The target is an anti-sigma factor antagonist from Pseudomonadota.

Target sequence: MKLNHKDFNGARLVTVCEDRIDAVCAIQFKDEMRKLTDEGPNRVVLDMSQVQFLDSSGLGAVVAVLKAKKSEQSLELASLQPAVHKVFRLTRMDTVFSIHDDATAAIESVANAS

Starting nanobody, numbered sequentially along the chain: QVQLQESGGGLVQPGGSLRLSCAASGFTINTSVMYWVRQAPEKGLEWVSTILAGLGFDYYADSVKGRFTVSRDNAKNTLYLQMNSLKPEDAAQYYCAKLRESPGGPVEEYRGQGTQVTVSS

Predicted complex (target, then binder):
């Protein structure tokens, strides 16, 4: 599981550099995300634009990262492909996450509140 | 062949309790994300809870939090919804559901036929 990150405007943009988050990589995804959220800005935006497939284990891993965050932190999702977005809608996890259409716009447009 | 069958509904007085069952076949519930939804007359479909198998997480709608509990029996491949302190607004048809996931295909859900819960004063 490959995750890249950069910090911009007081937020950390984490990019999933894989085309799937599933049972094979769910544990590694959780471990890598924990490292990236334990240090750095409180606001984290997860860019899922490359992710084409998310199964039940992958959904569980994303939710586990949300549940493990500190109370002052936020985890937001961005750039969900239609099939992946539907996983969140059907399970109603779209009510638990802030979901942005575009990861870059979400990071770049927050200037006056920082 | 994936099948879900809800049971355990019935008539109960306010403050009473019911336990709903969702018997699953064609897949193993201990590795699946499953959820409960309900539909009351004149209301849309309302999410009740999600159980994230294998991670020990479950989430509840605010309207049922503290009163409803999801659980599973992996040996019986059955999901449960324990409903306590029932209120008239809990009266609905209750469904269990699971994602139908196919790589490259449409994301849909498997949903059972439902079981009716009626709460009368």
């Amino acid at each position: 599981m490959k995750l890249n990150h950069k910090d911009f405007n007081g937020a950390r943009l984490v990019t999933v550099c894989e085309d799937r988050i599933d049972a094979v990589c769910a544990i590694q995804f959780k471990d890598e995300m924990r490292k990236l959220t334990d240090e750095g800005p409180n606001r984290v935006v997860l860019d899922m634009s490359q992710v084409q497939f998310l199964d039940s284990s992958g959904l569980g891993a994303v939710v586990a990262v949300l549940k493990a965050k500190k109370s002052e932190q936020s985890l937001e999702l961005a750039s969900l492909q239609p099939a992946v977005h539907k996983v969140f809608r059907l399970t109603r996890m779209d009510t638990v996450f802030s979901i942005h259409d575009d990861a870059t716009a979400a990071i770049e447009s927050v200037a006056n509140a920082s | 062949q994936v099948q879900l069958q809800e049971s355990g509904g019935g008539l109960v007085q306010p403050g009473g309790s019911l336990r709903l069952s969702c018997a699953a076949s064609g897949f193993t519930i201990n590795t699946s994300v499953m959820y409960w939804v309900r539909q009351a007359p004149e209301k849309g479909l309302e999410w009740v809870s999600t159980i994230l198998a294998g991670l020990g997480f479950d989430y509840y709608a605010d309207s049922v939090k503290g009163r409803f509990t999801v659980s599973r029996d992996n040996a019986k491949n059955t999901l449960y919804l324990q409903m306590n302190s029932l209120k008239p607004e809990d009266a609905a048809q209750y469904y269990c559901a699971k994602l139908r996931e196919s790589p490259g295909g449409p994301v849909e859900e498997y949903r059972g036929q439902g079981t009716q819960v009626t709460v009368s004063s």

All structures and outcomes described here are computed predictions, not experimental measurements.

The first round makes the change Thr50Arg in the binder's CDR2, where threonine hydrogen-bonds to the backbone of target Thr91 and rests against Met93. The change is predicted to impair binding severely. No reliable pose emerges for the arginine variant, which suggests that the site cannot house a long, charged side chain. The starting design remains the parent.

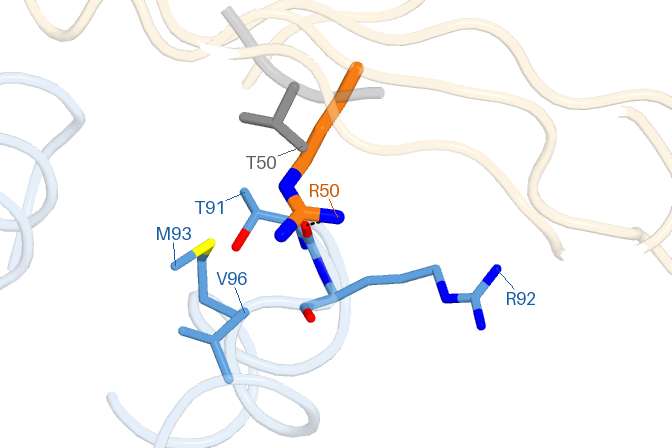
Thr50Arg is shown with the old side chain in gray, the new one in orange, and target Thr91, Arg92, Met93 and Val96 in blue. Here and below, any dashes link polar atoms that lie close in one sampled model; the text follows the consensus of the predictions, so the two can differ.

Round 2 tests Glu101Thr in CDR3. The glutamate lies against target Asp55 and hydrogen-bonds to the side chain and backbone of Ser56. Predicted binding is essentially unchanged, and the parent stays. Threonine contacts target Phe53 instead, so the lost hydrogen bonds may be offset by removing a negative charge beside Asp55.

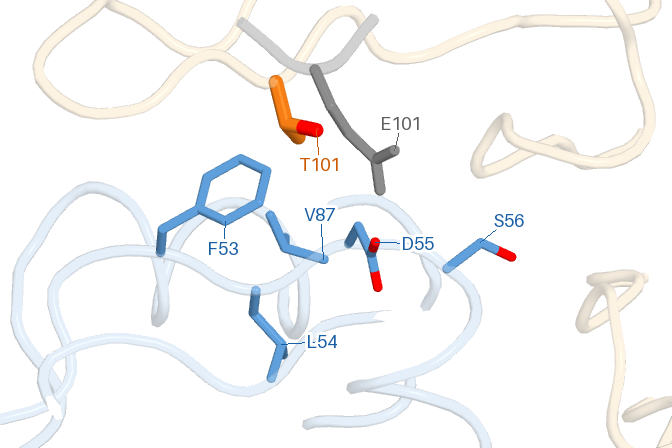
Glu101Thr is shown with target Phe53, Asp55 and Ser56.

Round 3 introduces Glu108Gly at a CDR3 position that only grazes target Leu90. This is predicted to improve binding, and the variant becomes the parent. Glycine is equally peripheral, while binder Leu55 and Glu109 lose touch with target Gly60 and Leu90, respectively. The contacts do not explain the gain; greater backbone freedom may help the loop settle.

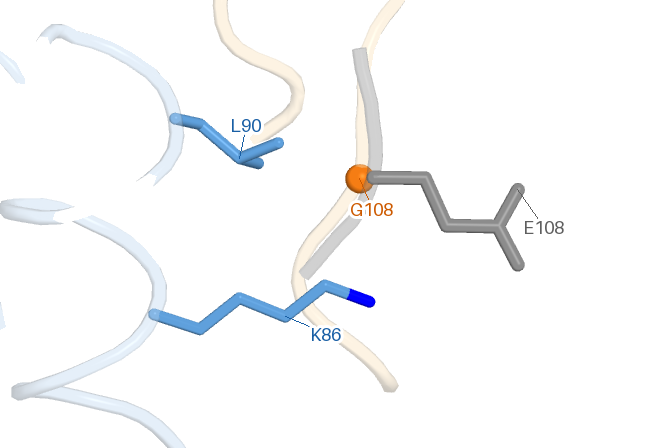
Glu108Gly appears near target Lys86 and Leu90.

In round 4, Val107Pro replaces a CDR3 residue that sits against the target's helical Ala83, Lys86 and Val87 and hydrogen-bonds through its backbone to Lys86. Binding is predicted to improve, and the change is carried forward. Proline keeps these interactions and, in this model, also reaches target Leu90. Its compact ring probably fits the helix surface well.

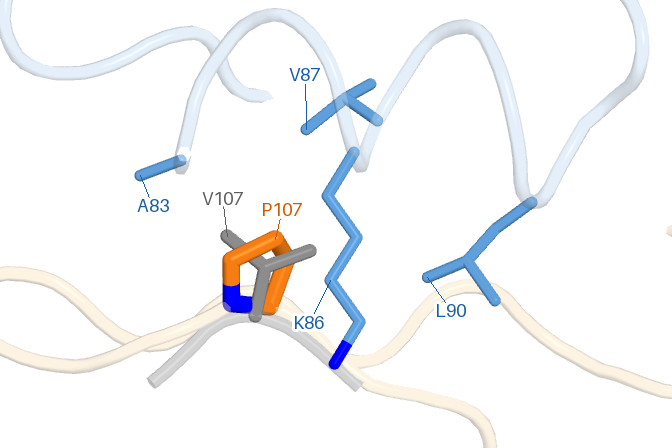
Val107Pro is drawn with target Ala83, Lys86, Val87 and Leu90.

Round 5 pairs Tyr35Met in CDR1 with Tyr59Asp in CDR2. In the parent, Tyr35 contacts target Leu90 and Thr91, and Tyr59 contacts target Val63, Met93 and Val96. Together the changes are predicted to impair binding, and neither is kept. Met35 retains only Thr91, and Asp59 merely brushes target Thr95 and Val96. Lost aromatic packing and a charge beside a nonpolar patch are plausible causes, but the two changes cannot be separated.

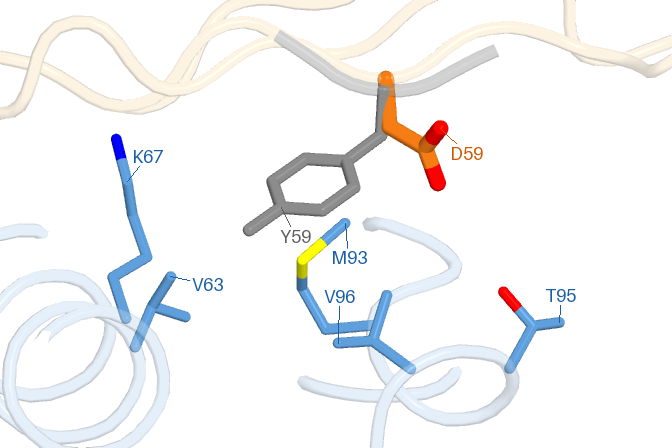
Tyr59Asp is shown with target Val63, Met93, Thr95 and Val96.

Round 6 combines Phe57Thr in CDR2 with Gly108Arg in CDR3. The phenylalanine lies across target Val63, Ala64 and Lys67, whereas the glycine hardly reaches Leu90. The pair is predicted to impair binding greatly, so the parent stands. Thr57 makes only glancing contact with target Lys67, and Arg108 stays marginal. The cost could come from removing the ring, restricting the loop at position 108, or both.

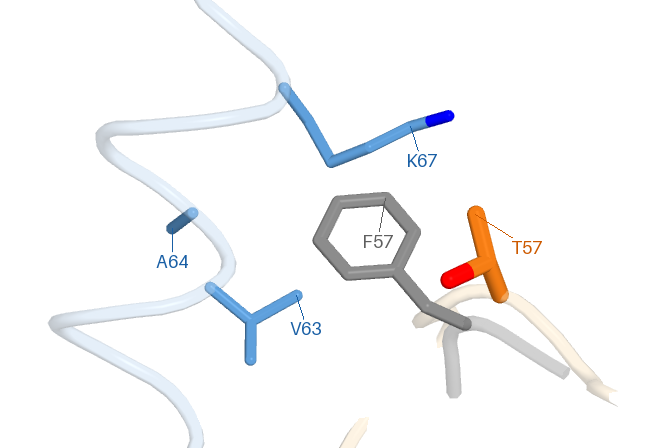
Phe57Thr appears beside target Val63, Ala64 and Lys67.

Round 7 brings Leu55Ile in CDR2 and Glu101Val in CDR3. Binder Leu55 has no consistent partner in the parent, while Glu101 touches target Phe53, hydrogen-bonds to Ser56 and sits close to the like-charged Asp55. The combination is predicted to improve binding and becomes the parent. Ile55 meets target Gly60 and Val63 and forms a backbone hydrogen bond to Lys67, and Val101 lies against target Phe53 and Asp55. Binder Tyr59 also gains a hydrogen bond to the backbone of target Thr91. Added packing and relief of charge repulsion may both contribute, though neither change is tested alone.

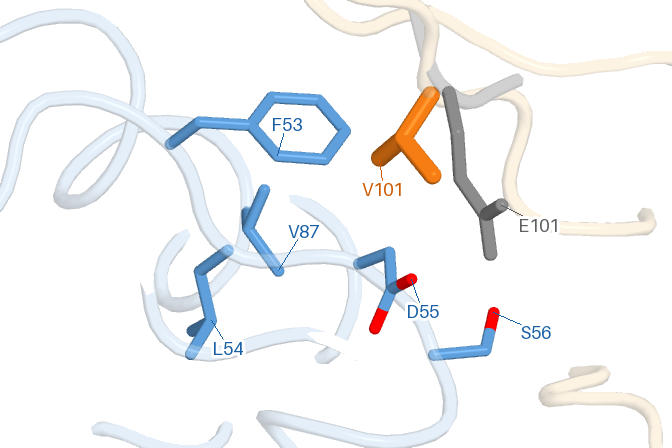
Glu101Val is drawn with target Phe53, Asp55 and Ser56.

Round 8 tests Tyr59Ser, removing a CDR2 ring that now contacts target Thr91, Arg92, Met93 and Val96. The prediction shows little difference in binding, and tyrosine is retained. Serine loses the Thr91 hydrogen bond and only skims Met93 and Val96, but binder Val33, Thr50 and Ile55 pick up contacts that may compensate. The ring therefore seems dispensable in this parent, so its loss alone may not explain round 5.

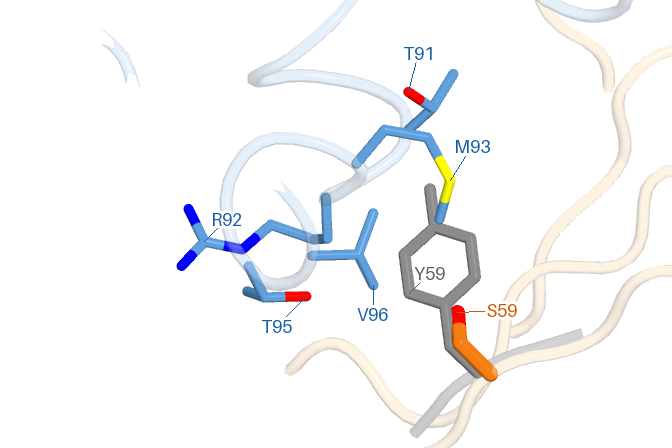
Tyr59Ser is shown with target Thr91, Arg92, Met93 and Val96.

In round 9, Pro103Val alters a CDR3 residue resting on target Phe53. Predicted binding stays about level, and the parent is kept. Valine makes the same contact, suggesting that either small nonpolar side chain can serve against this aromatic ring.

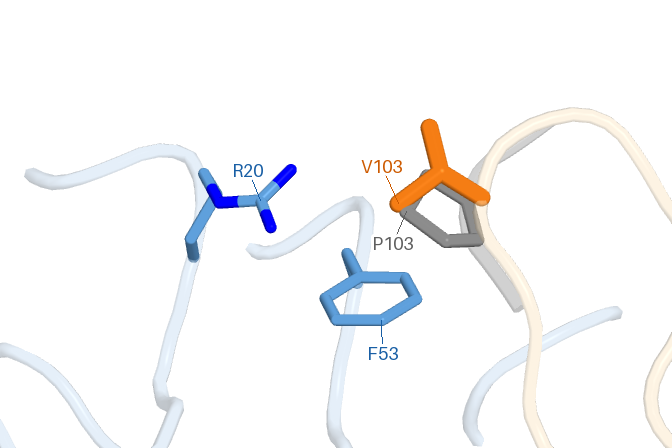
Pro103Val appears with target Arg20 and Phe53.

Round 10 makes Pro107Lys in CDR3, where proline contacts target Ala83, Lys86 and Val87 and holds the backbone hydrogen bond to Lys86. The change is predicted to impair binding sharply and is dropped. Lysine loses that bond and scarcely reaches Lys86; binder Pro106 takes over Ala83 and Val87, and Pro103 leaves target Phe53. A long, positive side chain beside target Lys86 probably displaces the loop.

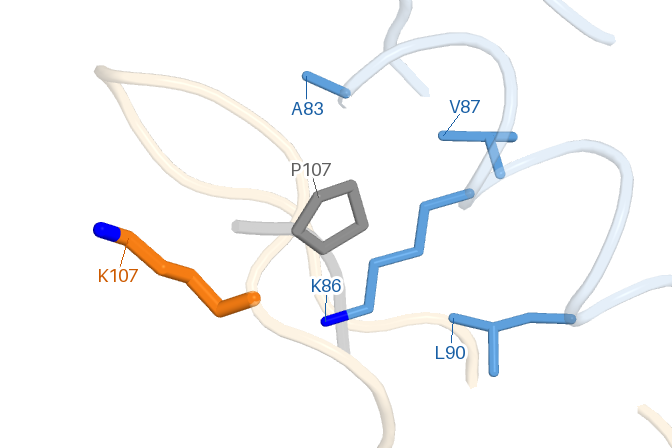
Pro107Lys is drawn with target Ala83, Lys86, Val87 and Leu90.

Round 11 joins Tyr59Phe to Pro107Lys. The parent's tyrosine hydrogen-bonds to the backbone of target Thr91, and its proline sits on the helix around target Lys86. Binding is predicted to be impaired, and the parent is unchanged. Phe59 keeps target Arg92, Met93 and Val96 but lacks the hydrogen bond, while Lys107 has no stable contact. Given round 10, the lysine is the likelier cause.

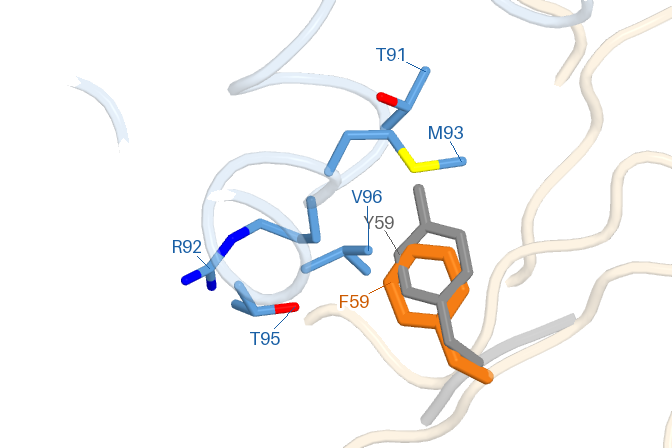
Tyr59Phe is shown beside target Thr91, Arg92, Met93 and Val96.

Round 12 tries Ser102Trp at a CDR3 position on the fringe of target Phe53. No appreciable change in binding is predicted, and serine stays. Despite its size, tryptophan engages Phe53 no more closely, so this side chain probably points away from the interface.

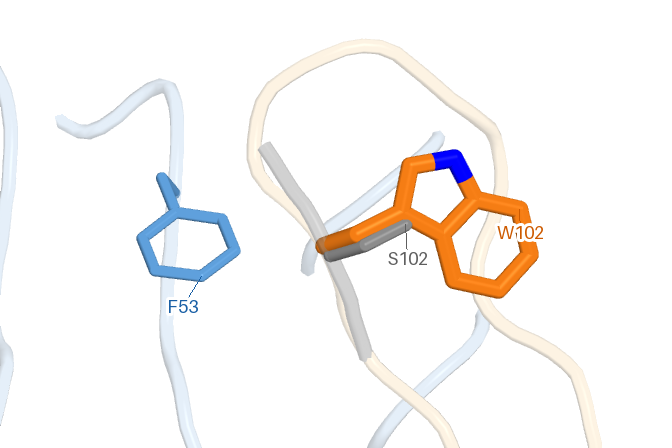
Ser102Trp appears near target Phe53.

In round 13, Leu52Asp replaces a CDR2 leucine nestled among target Leu59, Val63 and Met93. This is predicted to impair binding heavily and is not kept. Aspartate has only faint contact with target Ser56 and Gly60. Binder Ile55 also loses target Val63, and Tyr59 loses its hydrogen bond to target Thr91. The likely reason is that a carboxylate is costly to bury in a hydrophobic patch, which unsettles its CDR2 neighbors as well.

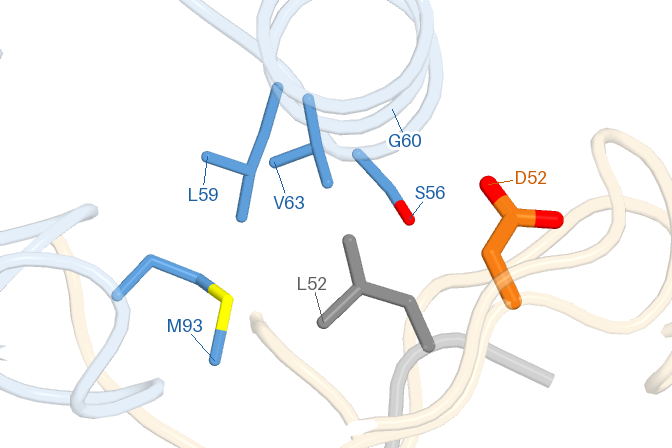
Leu52Asp is drawn with target Ser56, Leu59, Gly60, Val63 and Met93.

Round 14 combines Tyr35Pro in CDR1 with Pro107Phe in CDR3. The tyrosine contacts target Leu90 and Thr91, and the proline contacts target Ala83, Lys86 and Val87. A large impairment of binding is predicted, leaving the parent in place. Pro35 makes no lasting contact, and Phe107 touches Leu90 without the backbone bond to Lys86. Proline may distort the backbone at position 35, and phenylalanine may be too bulky at 107, but their shares are unknown.

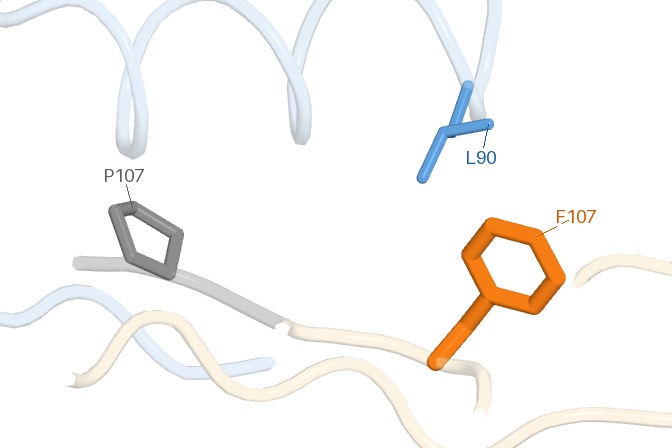
Pro107Phe is shown with target Leu90, with the old binder laid onto the new pose.

Round 15 makes two CDR3 changes, Pro103Gln and Pro107Trp, at residues facing target Phe53 and the helix around Lys86, respectively. They are predicted to impair binding strongly, and both are discarded. Gln103 still meets Phe53. Trp107 keeps the backbone bond to Lys86 but now lies against target Phe53, Leu54 and Val87, while binder Tyr35 and Leu99 both lose target Leu90. The large ring may pry these neighbors away, although a role for the glutamine is not excluded.

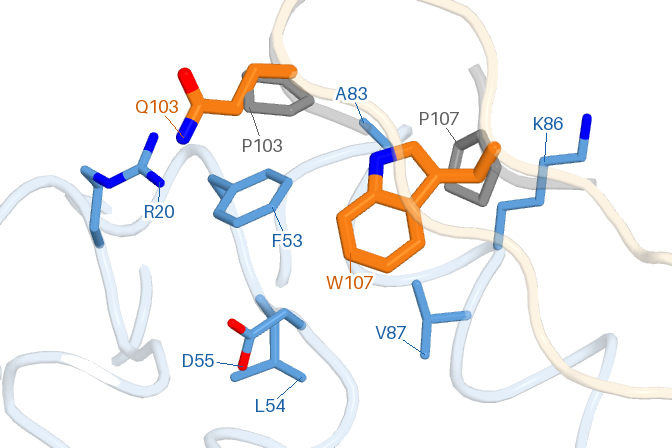
Pro107Trp and Pro103Gln appear with target Phe53, Leu54, Ala83, Lys86 and Val87.

Round 16 tests Pro107Thr, again replacing the proline seated on target Ala83, Lys86 and Val87. Predicted binding is comparable to that of the parent, which is retained. Threonine preserves the backbone bond to Lys86, contacts Lys86 and Val87, and adds a hydrogen bond to the backbone of Ala83. Compactness thus seems to matter more here than the proline ring itself, and the hydroxyl may supply something the similarly sized valine lacks.

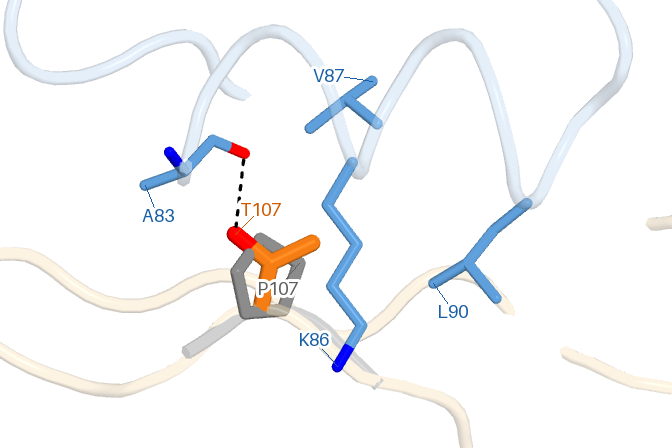
Pro107Thr is drawn with target Ala83, Lys86, Val87 and Leu90.

Round 17 introduces Ser102Met in CDR3, where serine only brushes target Phe53. Binding is predicted to remain much the same, and the change is not adopted. Methionine is just as marginal, consistent with an exposed position that also tolerates tryptophan.

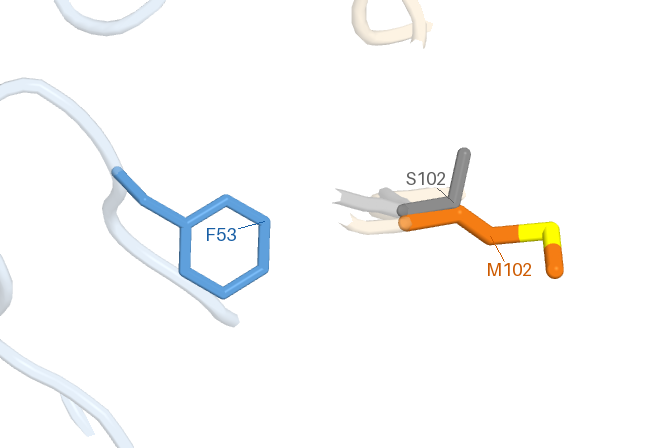
Ser102Met is shown near target Phe53.

The best design is the parent established in round 7, carrying Leu55Ile, Glu101Val, Val107Pro and Glu108Gly. Together these changes are predicted to improve binding greatly over the starting nanobody, and the interface is modelled with confidence.

Final sequence: QVQLQESGGGLVQPGGSLRLSCAASGFTINTSVMYWVRQAPEKGLEWVSTILAGIGFDYYADSVKGRFTVSRDNAKNTLYLQMNSLKPEDAAQYYCAKLRVSPGGPPGEYRGQGTQVTVSS

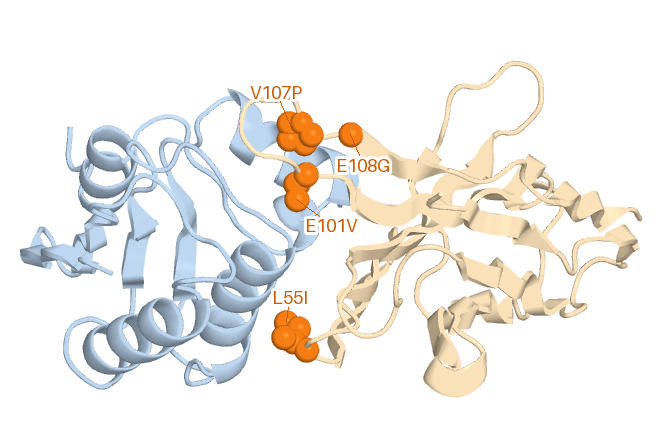
The whole final complex is shown with the target in pale blue, the binder in pale orange, and side chains that differ from the start as orange spheres.

The predictions favor a binder that covers this target's helical surface with mostly nonpolar side chains. In CDR2, they favor a hydrophobic residue such as Leu52 against target Leu59, Val63 and Met93, and a small one such as Thr50 bonding to the backbone of target Thr91. Binder Ile55 and Phe57 extend the packing around target Val63 and Lys67, and Tyr35 covers target Leu90 and Thr91, though these positions are changed only in pairs. Binder Val33, Trp47 and Leu99 also make contact but are untested. In CDR3, the predictions favor a compact proline or threonine at 107 that keeps the backbone bond to target Lys86, glycine at 108, and possibly an uncharged residue at 101 beside target Asp55.

Binder position 102 tolerates large side chains, 103 accepts valine and 59 accepts serine, all without predicted gain. The changes to avoid are arginine at 50, aspartate at 52 and lysine at 107. On the weaker evidence of paired changes, the predictions also disfavor bulky aromatics at 107 and loss of the rings at 35 and 57.